A minibinder on the sheet edge of a hydrogenase maturation protease

This site poses a mixed chemical problem. An exposed strand offers backbone groups that want hydrogen-bonding partners, greasy side chains beside it want to be covered, and acids and lysines scattered around the rim punish a misplaced charge. A binder has to satisfy all three at once.

The target was the hydrogenase maturation protease from Fervidicoccus fontis, and the binder was a 65-residue minibinder. Nothing here was measured: the structures, and every effect on binding, are a model's predictions.

Target sequence: MMIQEKLKNLLNEKKALIICLGNELREDDGVGPYICDKLNCKNTVSVDVPENLNNKAFSFQPDVIVIIDSVDFGASPGSILITEGISDKTSISIHKLPIRLIFDAVGLKAEKIFLIGIQPKSLNFGEQLSEEVKNSADFLIEQIKEQFSCL

Starting binder sequence: MKKEKIYFEDGEEQIAVYDKDGKLSFDATPENRKELNDLLDRDGVVHFYDEDGNLVYTAFRLPQN

Modelled complex:
């Protein structure tokens, strides 16, 4: 029910890989890279698009992959969306994204894939996050640090 | 472009759309966006379901400061 409990269920006592997506030059689309930079863990990776994943980051096999990105779902800026798990059976949210094909190509497998999306305010050219998005990113960073086994 | 239907808790429909880069977006009417935000303002949380009644997403509004 509460977001903290949801995040705990995703991450606590799990071997997780966090993949942060986005373009740092497009204001709130840089929220993913912002989060991974602040986490500063070896079991995180930041790329602008999934096609640019680095094979070396995947020498360990996670139980869970968490993708963090900006998502426009029509809510006020800084609102957070969390999926129930992206698998062949349960999620419709990333079906057209070739993420599983890319994961297979780099030798990355996990039982569950989750998306954490942050509603952007602005995606214009610029390196700064809006205040609303930055506040939500900082909250997520703090909660992830409590549950995530940073390597 | 691919479209997938999802539903608010009260049965209101929203359409998830994926762009050419695979980024998820929702193609909601002004009415659906207002309802979503009213629910988030009231409850801080909204659940989204597919046509079969499976929970697929949960949205959260963090308290302002």
């Amino acid at each position: 029910m509460m977001i903290q409990e949801k995040l705990k269920n995703l991450l606590n006592e799990k071997k997780a890989l966090i993949i942060c997506l986005g373009n740092e030059l497009r204001e709130d689309d840089g929220v993913g890279p912002y989060i991974c930079d602040k986490l500063n863990c070896k079991n995180t990776v930041s790329v602008d698009v999934p096609e640019n994943l680095n094979n070396k980051a995947f020498s360990f096999q996670p139980d869970v992959i968490v993708i963090i990105d900006s998502v426009d779902f029509g809510a006020s800026p800084g609102s957070i969306l969390i999926t129930e798990g992206i698998s062949d059976k349960t999620s419709i949210s990333i079906h057209k994204l070739p993420i599983r094909l890319i994961f297979d190509a780099v030798g990355l497998k996990a039982e569950k894939i989750f998306l954490i999306g942050i509603q952007p305010k602005s995606l214009n050219f610029g390196e700064q996050l809006s205040e609303e998005v930055k506040n939500s990113a900082d909250f997520l960073i703090e909660q992830i640090k409590e549950q995530f086994s940073c390597l | 472009m691919k479209k997938e239907k999802i539903y608010f808790e009260d049965g209101e429909e929203q359409i998830a759309v994926y762009d050419k880069d695979g980024k998820l977006s929702f193609d909601a009417t002004p009415e659906n966006r207002k309802e979503l935000n009213d629910l988030l303002d009231r409850d801080g949380v909204v659940h989204f379901y597919d046509e079969d009644g499976n929970l697929v997403y949960t949205a959260f509004r963090l308290p302002q400061n």

In the starting model, the binder's last strand, from Val56 to Phe60, paired backbone to backbone with the target's Ile80, Ile82 and Glu84. The binder's Phe26, Leu36 and Leu62 covered greasy target surface, and its Lys23 sat between the target's Asp29 and Asp69. This design was the first template.

1. The first mutant had threonine in place of Ala59, on the binder's last strand. Predicted binding was essentially unchanged, so the template stayed as it was. Ala59 had rested against the target's Phe73; threonine kept that contact and added Leu81. Both side chains are small, which may be why the model hardly distinguished them.

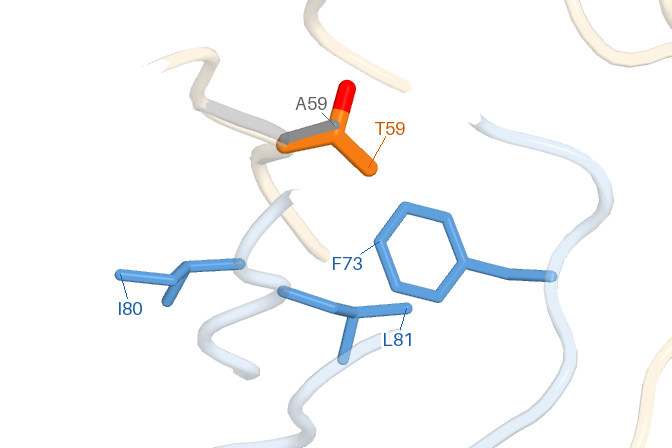
Close-up of threonine in place of Ala59, with the target's Phe73, Ile80 and Leu81 in blue, the old side chain in gray and the new one in orange. The close-ups each come from a single predicted structure, whose polar contacts are dashed; the description keeps to bonds found in a majority of the models.

2. The next mutant combined three changes: glutamate in place of Gln14, leucine in place of Phe26 and methionine in place of Phe60. It ranked worse, and the template was kept. Gln14 had hydrogen-bonded through its side chain to the backbone of the target's Phe73, and glutamate held nothing steadily. Leu26 still touched Phe73 but lost Leu81 and the backbone hydrogen bond with Asp72. Met60 kept Ile3, Ile82 and the backbone pairing with Ile80, but not Lys6. The thinner contact fits the predicted loss, though the three changes can't be separated.

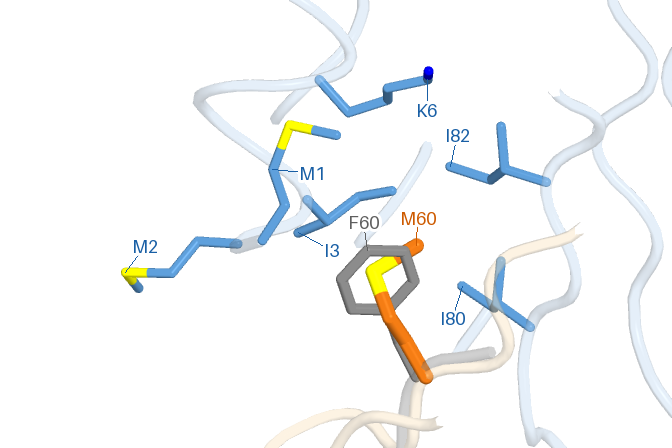
Close-up of methionine in place of Phe60, with the target's Met1, Met2, Ile3, Lys6, Ile80 and Ile82.

3. Phenylalanine in place of Tyr18, on the binder's second strand, left predicted binding about unchanged, and the template stood. The tyrosine side chain had hydrogen-bonded to the backbone of the target's Ile92 and Ser93. Phenylalanine gave that up but still covered Ser93, Ile94 and Lys96. The aromatic ring, common to both, probably matters more here than the hydroxyl.

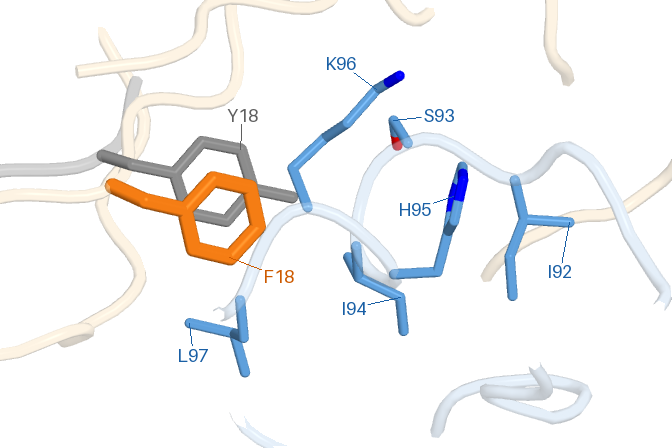
Close-up of phenylalanine in place of Tyr18, with the target's Ile92, Ser93, Ile94, His95, Lys96 and Leu97.

4. With isoleucine in place of Lys2, on the binder's first strand, predicted binding improved, and this mutant became the template. Lys2 had lain along the target's Lys96. Isoleucine made only a light contact with His95, while the binder's Leu24, elsewhere, gained the target's Leu115. A likely reason is that two positive charges no longer sat side by side.

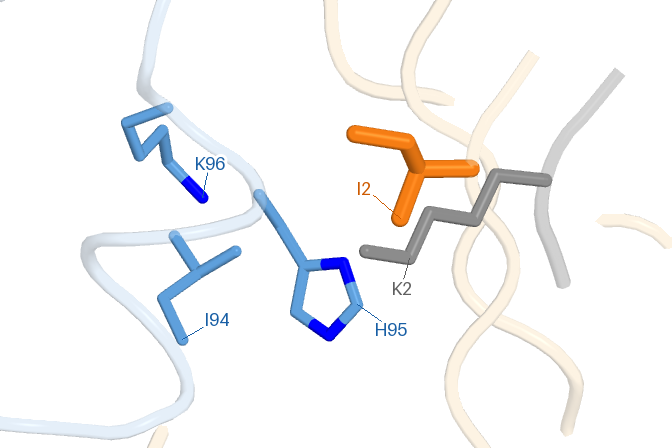
Close-up of isoleucine in place of Lys2, with the target's Ile94, His95 and Lys96.

5. Leucine in place of Phe48, on the binder's fourth strand, also ranked better and was carried forward, so the template now held Ile2 and Leu48. The contacts don't explain this gain. Phe48 had covered the target's Leu81, whereas leucine had no steady contact, and the neighboring Ala59 lost its hold on Phe73.

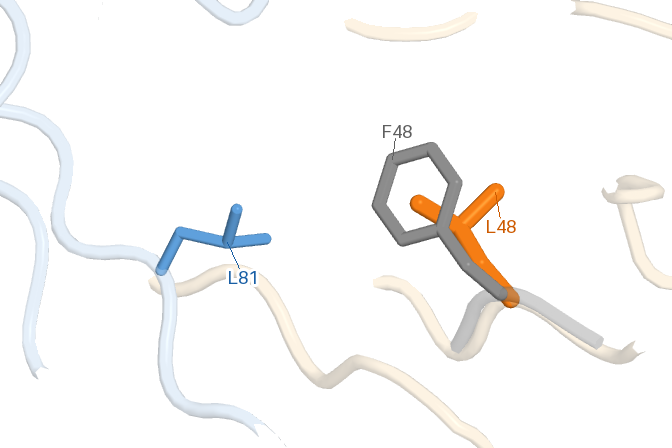
Close-up of leucine in place of Phe48, with the target's Leu81.

6. Another triple mutant carried alanine in place of Arg33, serine in place of Asp50 and tyrosine in place of Phe60. It came out about unchanged, and the template was retained. Arg33 had lain against the target's Gly74 and Asp50 had hydrogen-bonded to Ser91; their replacements made only slight contact. Tyr60 kept everything Phe60 had and added a side-chain hydrogen bond to the backbone of Met1. Small losses and a small gain may have cancelled, but the set can't show which change did what.

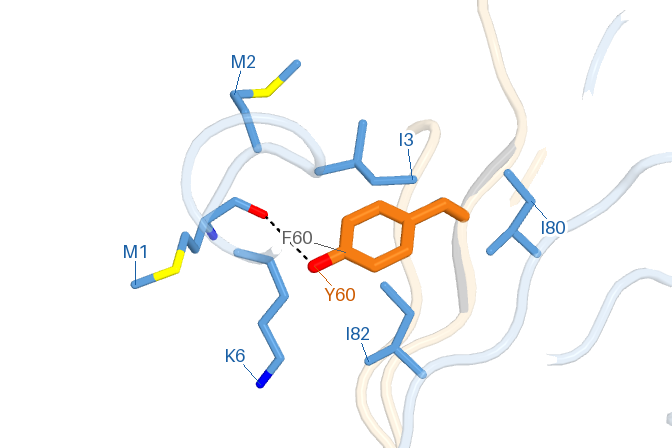
Close-up of tyrosine in place of Phe60, with the target's Met1, Met2, Ile3, Lys6, Ile80 and Ile82.

7. Aspartate in place of Thr58, on the last strand, was predicted to weaken binding greatly, and the template was kept. The backbone pairing with the target's Ile82 survived, and aspartate even formed a salt bridge with Lys6. But it also brought a negative charge close to Glu84, and that repulsion plausibly outweighed the new bridge. Farther off, the binder's Tyr18 lost Leu97, and Lys23 lost a hydrogen bond to the backbone of Ser70.

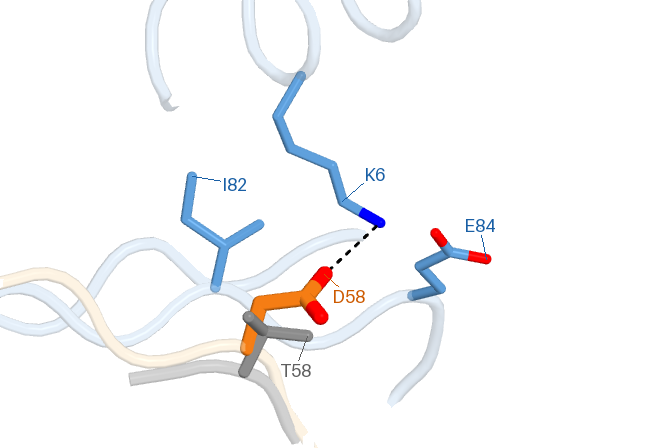
Close-up of aspartate in place of Thr58, with the target's Lys6, Ile82 and Glu84.

8. Isoleucine in place of Ser25, glutamine in place of Arg33 and valine in place of Ala59 were made together. The result was a large predicted loss, and the template was unchanged. Gln33 still rested on the target's Gly74, and Val59 gained firmer contact with Phe73 and Leu81, but Ile25 lost Ser25's light touch on Val71 and Asp72. The whole binder also shifted, and Leu24 came away from Leu115. Extra bulk at 25 or 59 may have forced the shift; the mutant doesn't say which.

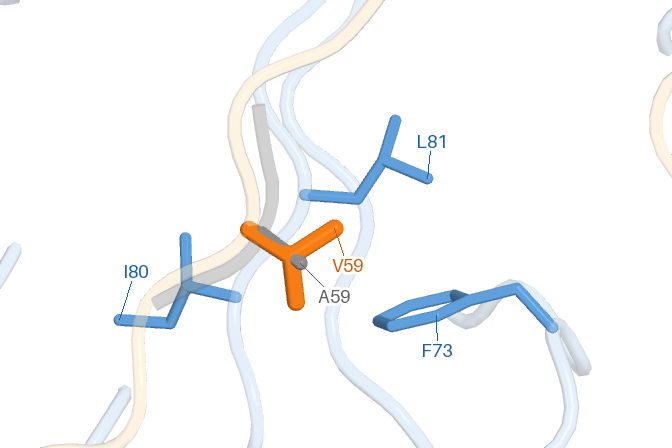
Close-up of valine in place of Ala59, with the target's Phe73, Ile80 and Leu81.

9. Serine in place of Leu36, on the binder's helix, ranked far worse, and the template was not replaced. Leu36 had covered the target's Phe73 and Ala75. Serine held nothing steadily, the binder shifted, and Tyr18 and Leu24 lost Leu97 and Leu115. A small polar side chain is a poor substitute for a greasy one against such a surface, which probably accounts for the loss.

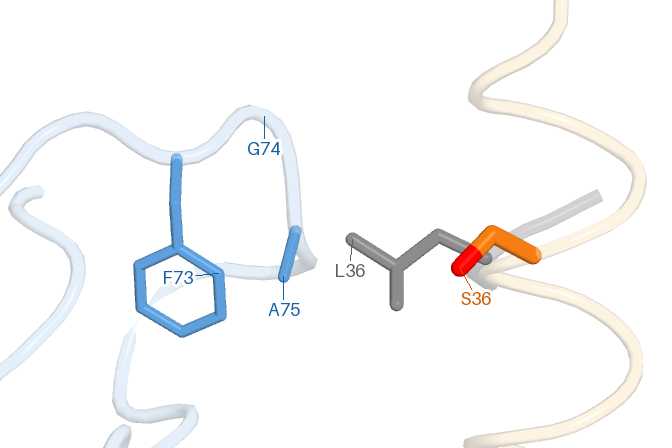
Close-up of serine in place of Leu36, with the target's Phe73, Gly74 and Ala75.

10. This mutant had valine in place of Phe26, lysine in place of Asp50 and histidine in place of Asn54. Predicted binding was greatly reduced, and the template stayed. Phe26 had covered the target's Phe73 and Leu81 and paired through its backbone with Asp72; valine kept none of this. Lys50 lost the hydrogen bond to Ser91, and His54 lost a slight contact there. Valine is much smaller than phenylalanine, so position 26 is a reasonable suspect, but not a proven one.

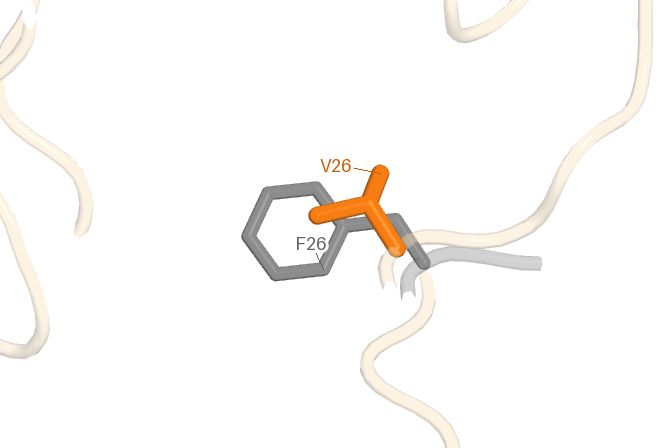
Close-up of valine in place of Phe26, with the old binder laid onto the new pose and no target residue close enough to be drawn.

11. Glutamate in place of Phe26, made alone, again gave a large predicted loss, and the template was kept. The backbone hydrogen bond with the target's Asp72 and some contact with Phe73 remained, but Leu81 was lost. Elsewhere, Leu24 lost Leu115 and Tyr18 lost Leu97. A charged side chain is a poor match for the greasy patch that phenylalanine had covered, which is the likeliest reason.

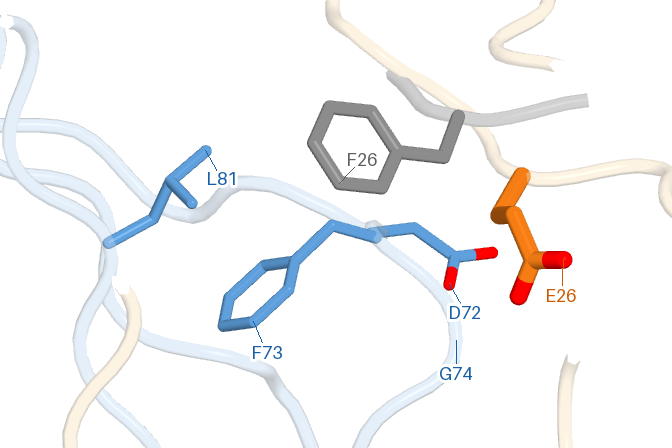
Close-up of glutamate in place of Phe26, with the target's Asp72, Phe73, Gly74 and Leu81.

12. Methionine in place of Leu24, on the binder's third strand, ranked worse, though not drastically so, and the template stood. Leu24 had reached both Val71 and Leu115 on the target; methionine kept only Leu115. Both side chains are greasy, so the lost contact, rather than any change in polarity, probably explains the drop.

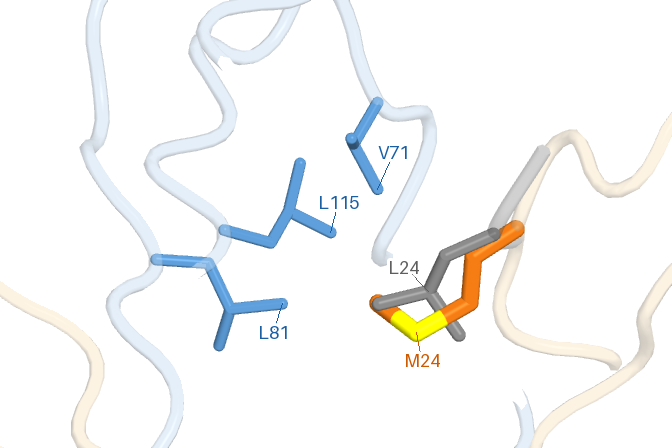
Close-up of methionine in place of Leu24, with the target's Val71, Leu81 and Leu115.

13. Isoleucine in place of Lys20, alanine in place of Leu24 and proline in place of Phe60 came as a set. Binding was predicted to be far weaker, and the template was retained. The model could not settle on a placement for this mutant, so its new contacts can't be read. At stake were Leu24's hold on Val71 and Leu115, and Phe60's contacts with Ile3, Lys6 and Ile82 along with its backbone pairing to Ile80. Proline lacks the backbone N–H common in strand pairing, so it is one plausible culprit among three.

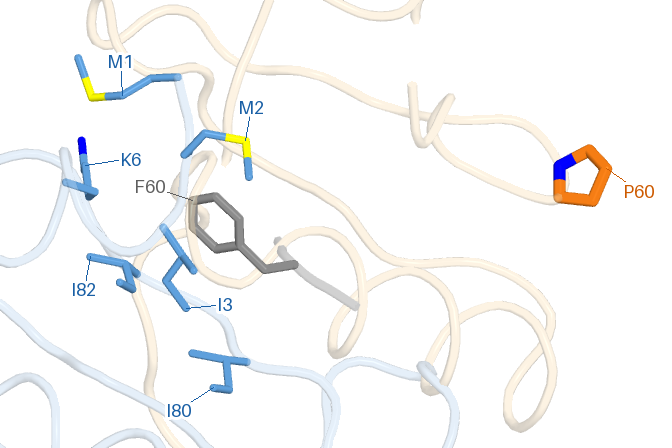
Close-up of proline in place of Phe60, laid onto the earlier design's pose, with the target's Met1, Met2, Ile3, Lys6, Ile80 and Ile82.

14. Phenylalanine in place of Tyr57, on the last strand, removed a single hydroxyl. The mutant ranked far worse, and the template was unchanged. Its direct contacts don't explain why: both rings covered the target's Leu81 and Thr83. The visible losses lay elsewhere, where Tyr18 came off Leu97 and Lys23 lost its hydrogen bond to the backbone of Ser70.

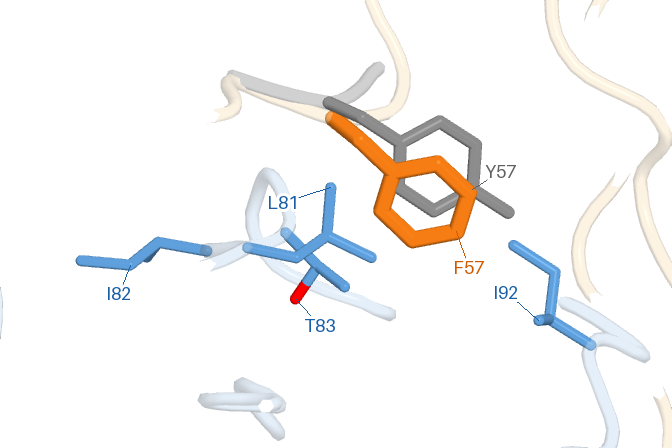
Close-up of phenylalanine in place of Tyr57, with the target's Leu81, Ile82, Thr83 and Ile92.

15. Here methionine stood in place of Asp19, tyrosine in place of Asn37 and serine in place of Arg61. A large predicted loss followed, and the template was kept. The Asn37 side chain had hydrogen-bonded to the backbone of the target's Gly74 and Ser76; tyrosine only rested on Ser76. Arg61 had hydrogen-bonded to Ser76 and Ser79, where serine made faint contact with Ser79. Met19 merely swapped one light touch for another. Losing polar contacts at two positions is a sensible explanation, but their shares are unknown.

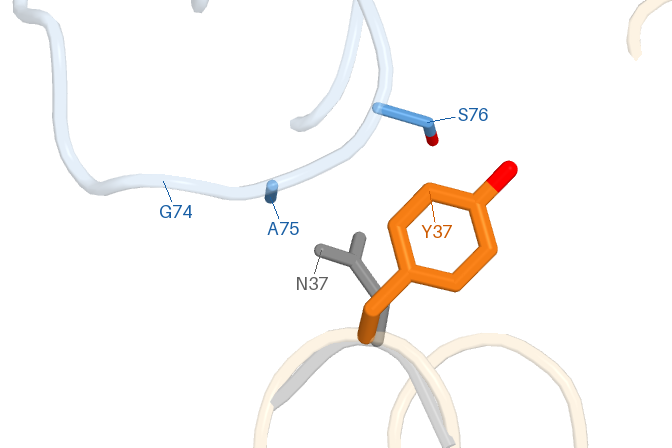
Close-up of tyrosine in place of Asn37, with the target's Gly74, Ala75 and Ser76.

16. Tyrosine in place of Asp21, isoleucine in place of Leu36 and tyrosine in place of Phe60 were combined. Predicted binding improved, and this mutant became the template. Asp21 had sat near the target's Glu51, acid against acid; Tyr21 lightly touched Pro50, Glu51 and Pro98 instead. Ile36 kept Phe73 and Ala75. Tyr60 kept Ile3, Ile82 and the backbone pairing with Ile80, though not Lys6. Relief of the repulsion at 21 may have helped, but no mutant isolates it.

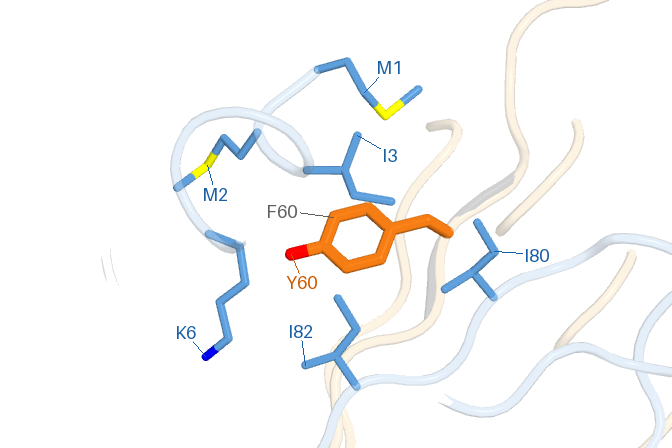
Close-up of tyrosine in place of Phe60, with the target's Met1, Met2, Ile3, Lys6, Ile80 and Ile82.

That last template was the best design overall, and it is predicted to bind far better than the start. It carries Ile2, Tyr21, Ile36, Leu48 and Tyr60.

Final binder sequence: MIKEKIYFEDGEEQIAVYDKYGKLSFDATPENRKEINDLLDRDGVVHLYDEDGNLVYTAYRLPQN

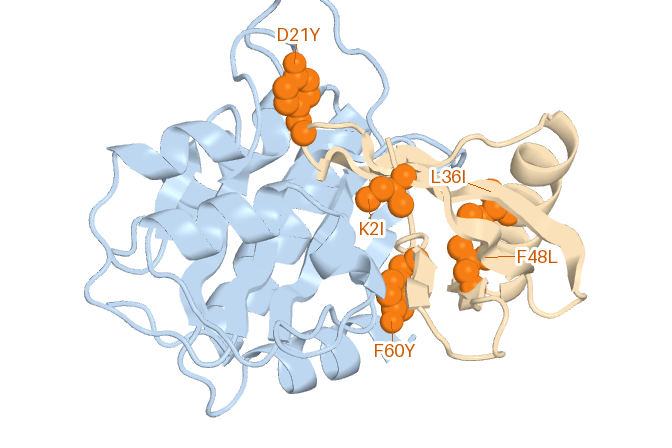
The whole final complex, with the target in pale blue, the binder in pale orange and the side chains that differ from the start as orange spheres.

What, then, does this target want from a binder? The predictions favor a last strand that pairs with the target's Ile80, Ile82 and Glu84. Within it, they favor tyrosine at 57, even over phenylalanine, and threonine rather than aspartate at 58, close to Glu84. An aromatic suits 60; methionine and proline appeared there only in losing combinations. Position 59 accepted alanine or threonine equally.

Around the target's Phe73, Leu81, Val71 and Leu115, the binder needs greasy side chains of the right shape: phenylalanine at 26, leucine at 24, and leucine or isoleucine at 36. Serine at 36 and glutamate at 26 each cost a great deal when made alone. At 18, an aromatic ring seems to be enough, with or without its hydroxyl.

Polar contacts count at the rim. Asn37 and Arg61 are probably worth keeping, though they were changed only together. Lys23, between Asp29 and Asp69, and Leu62, against Ile3, Ile80, Ser136 and Phe139, were never varied, so their value is inferred from contacts alone.

Finally, the predictions favor keeping like charges apart: no lysine at 2 beside Lys96, no acid at 58 beside Glu84, and perhaps none at 21 near Glu51. Leucine at 48 is also favored over phenylalanine, for reasons the contacts leave open.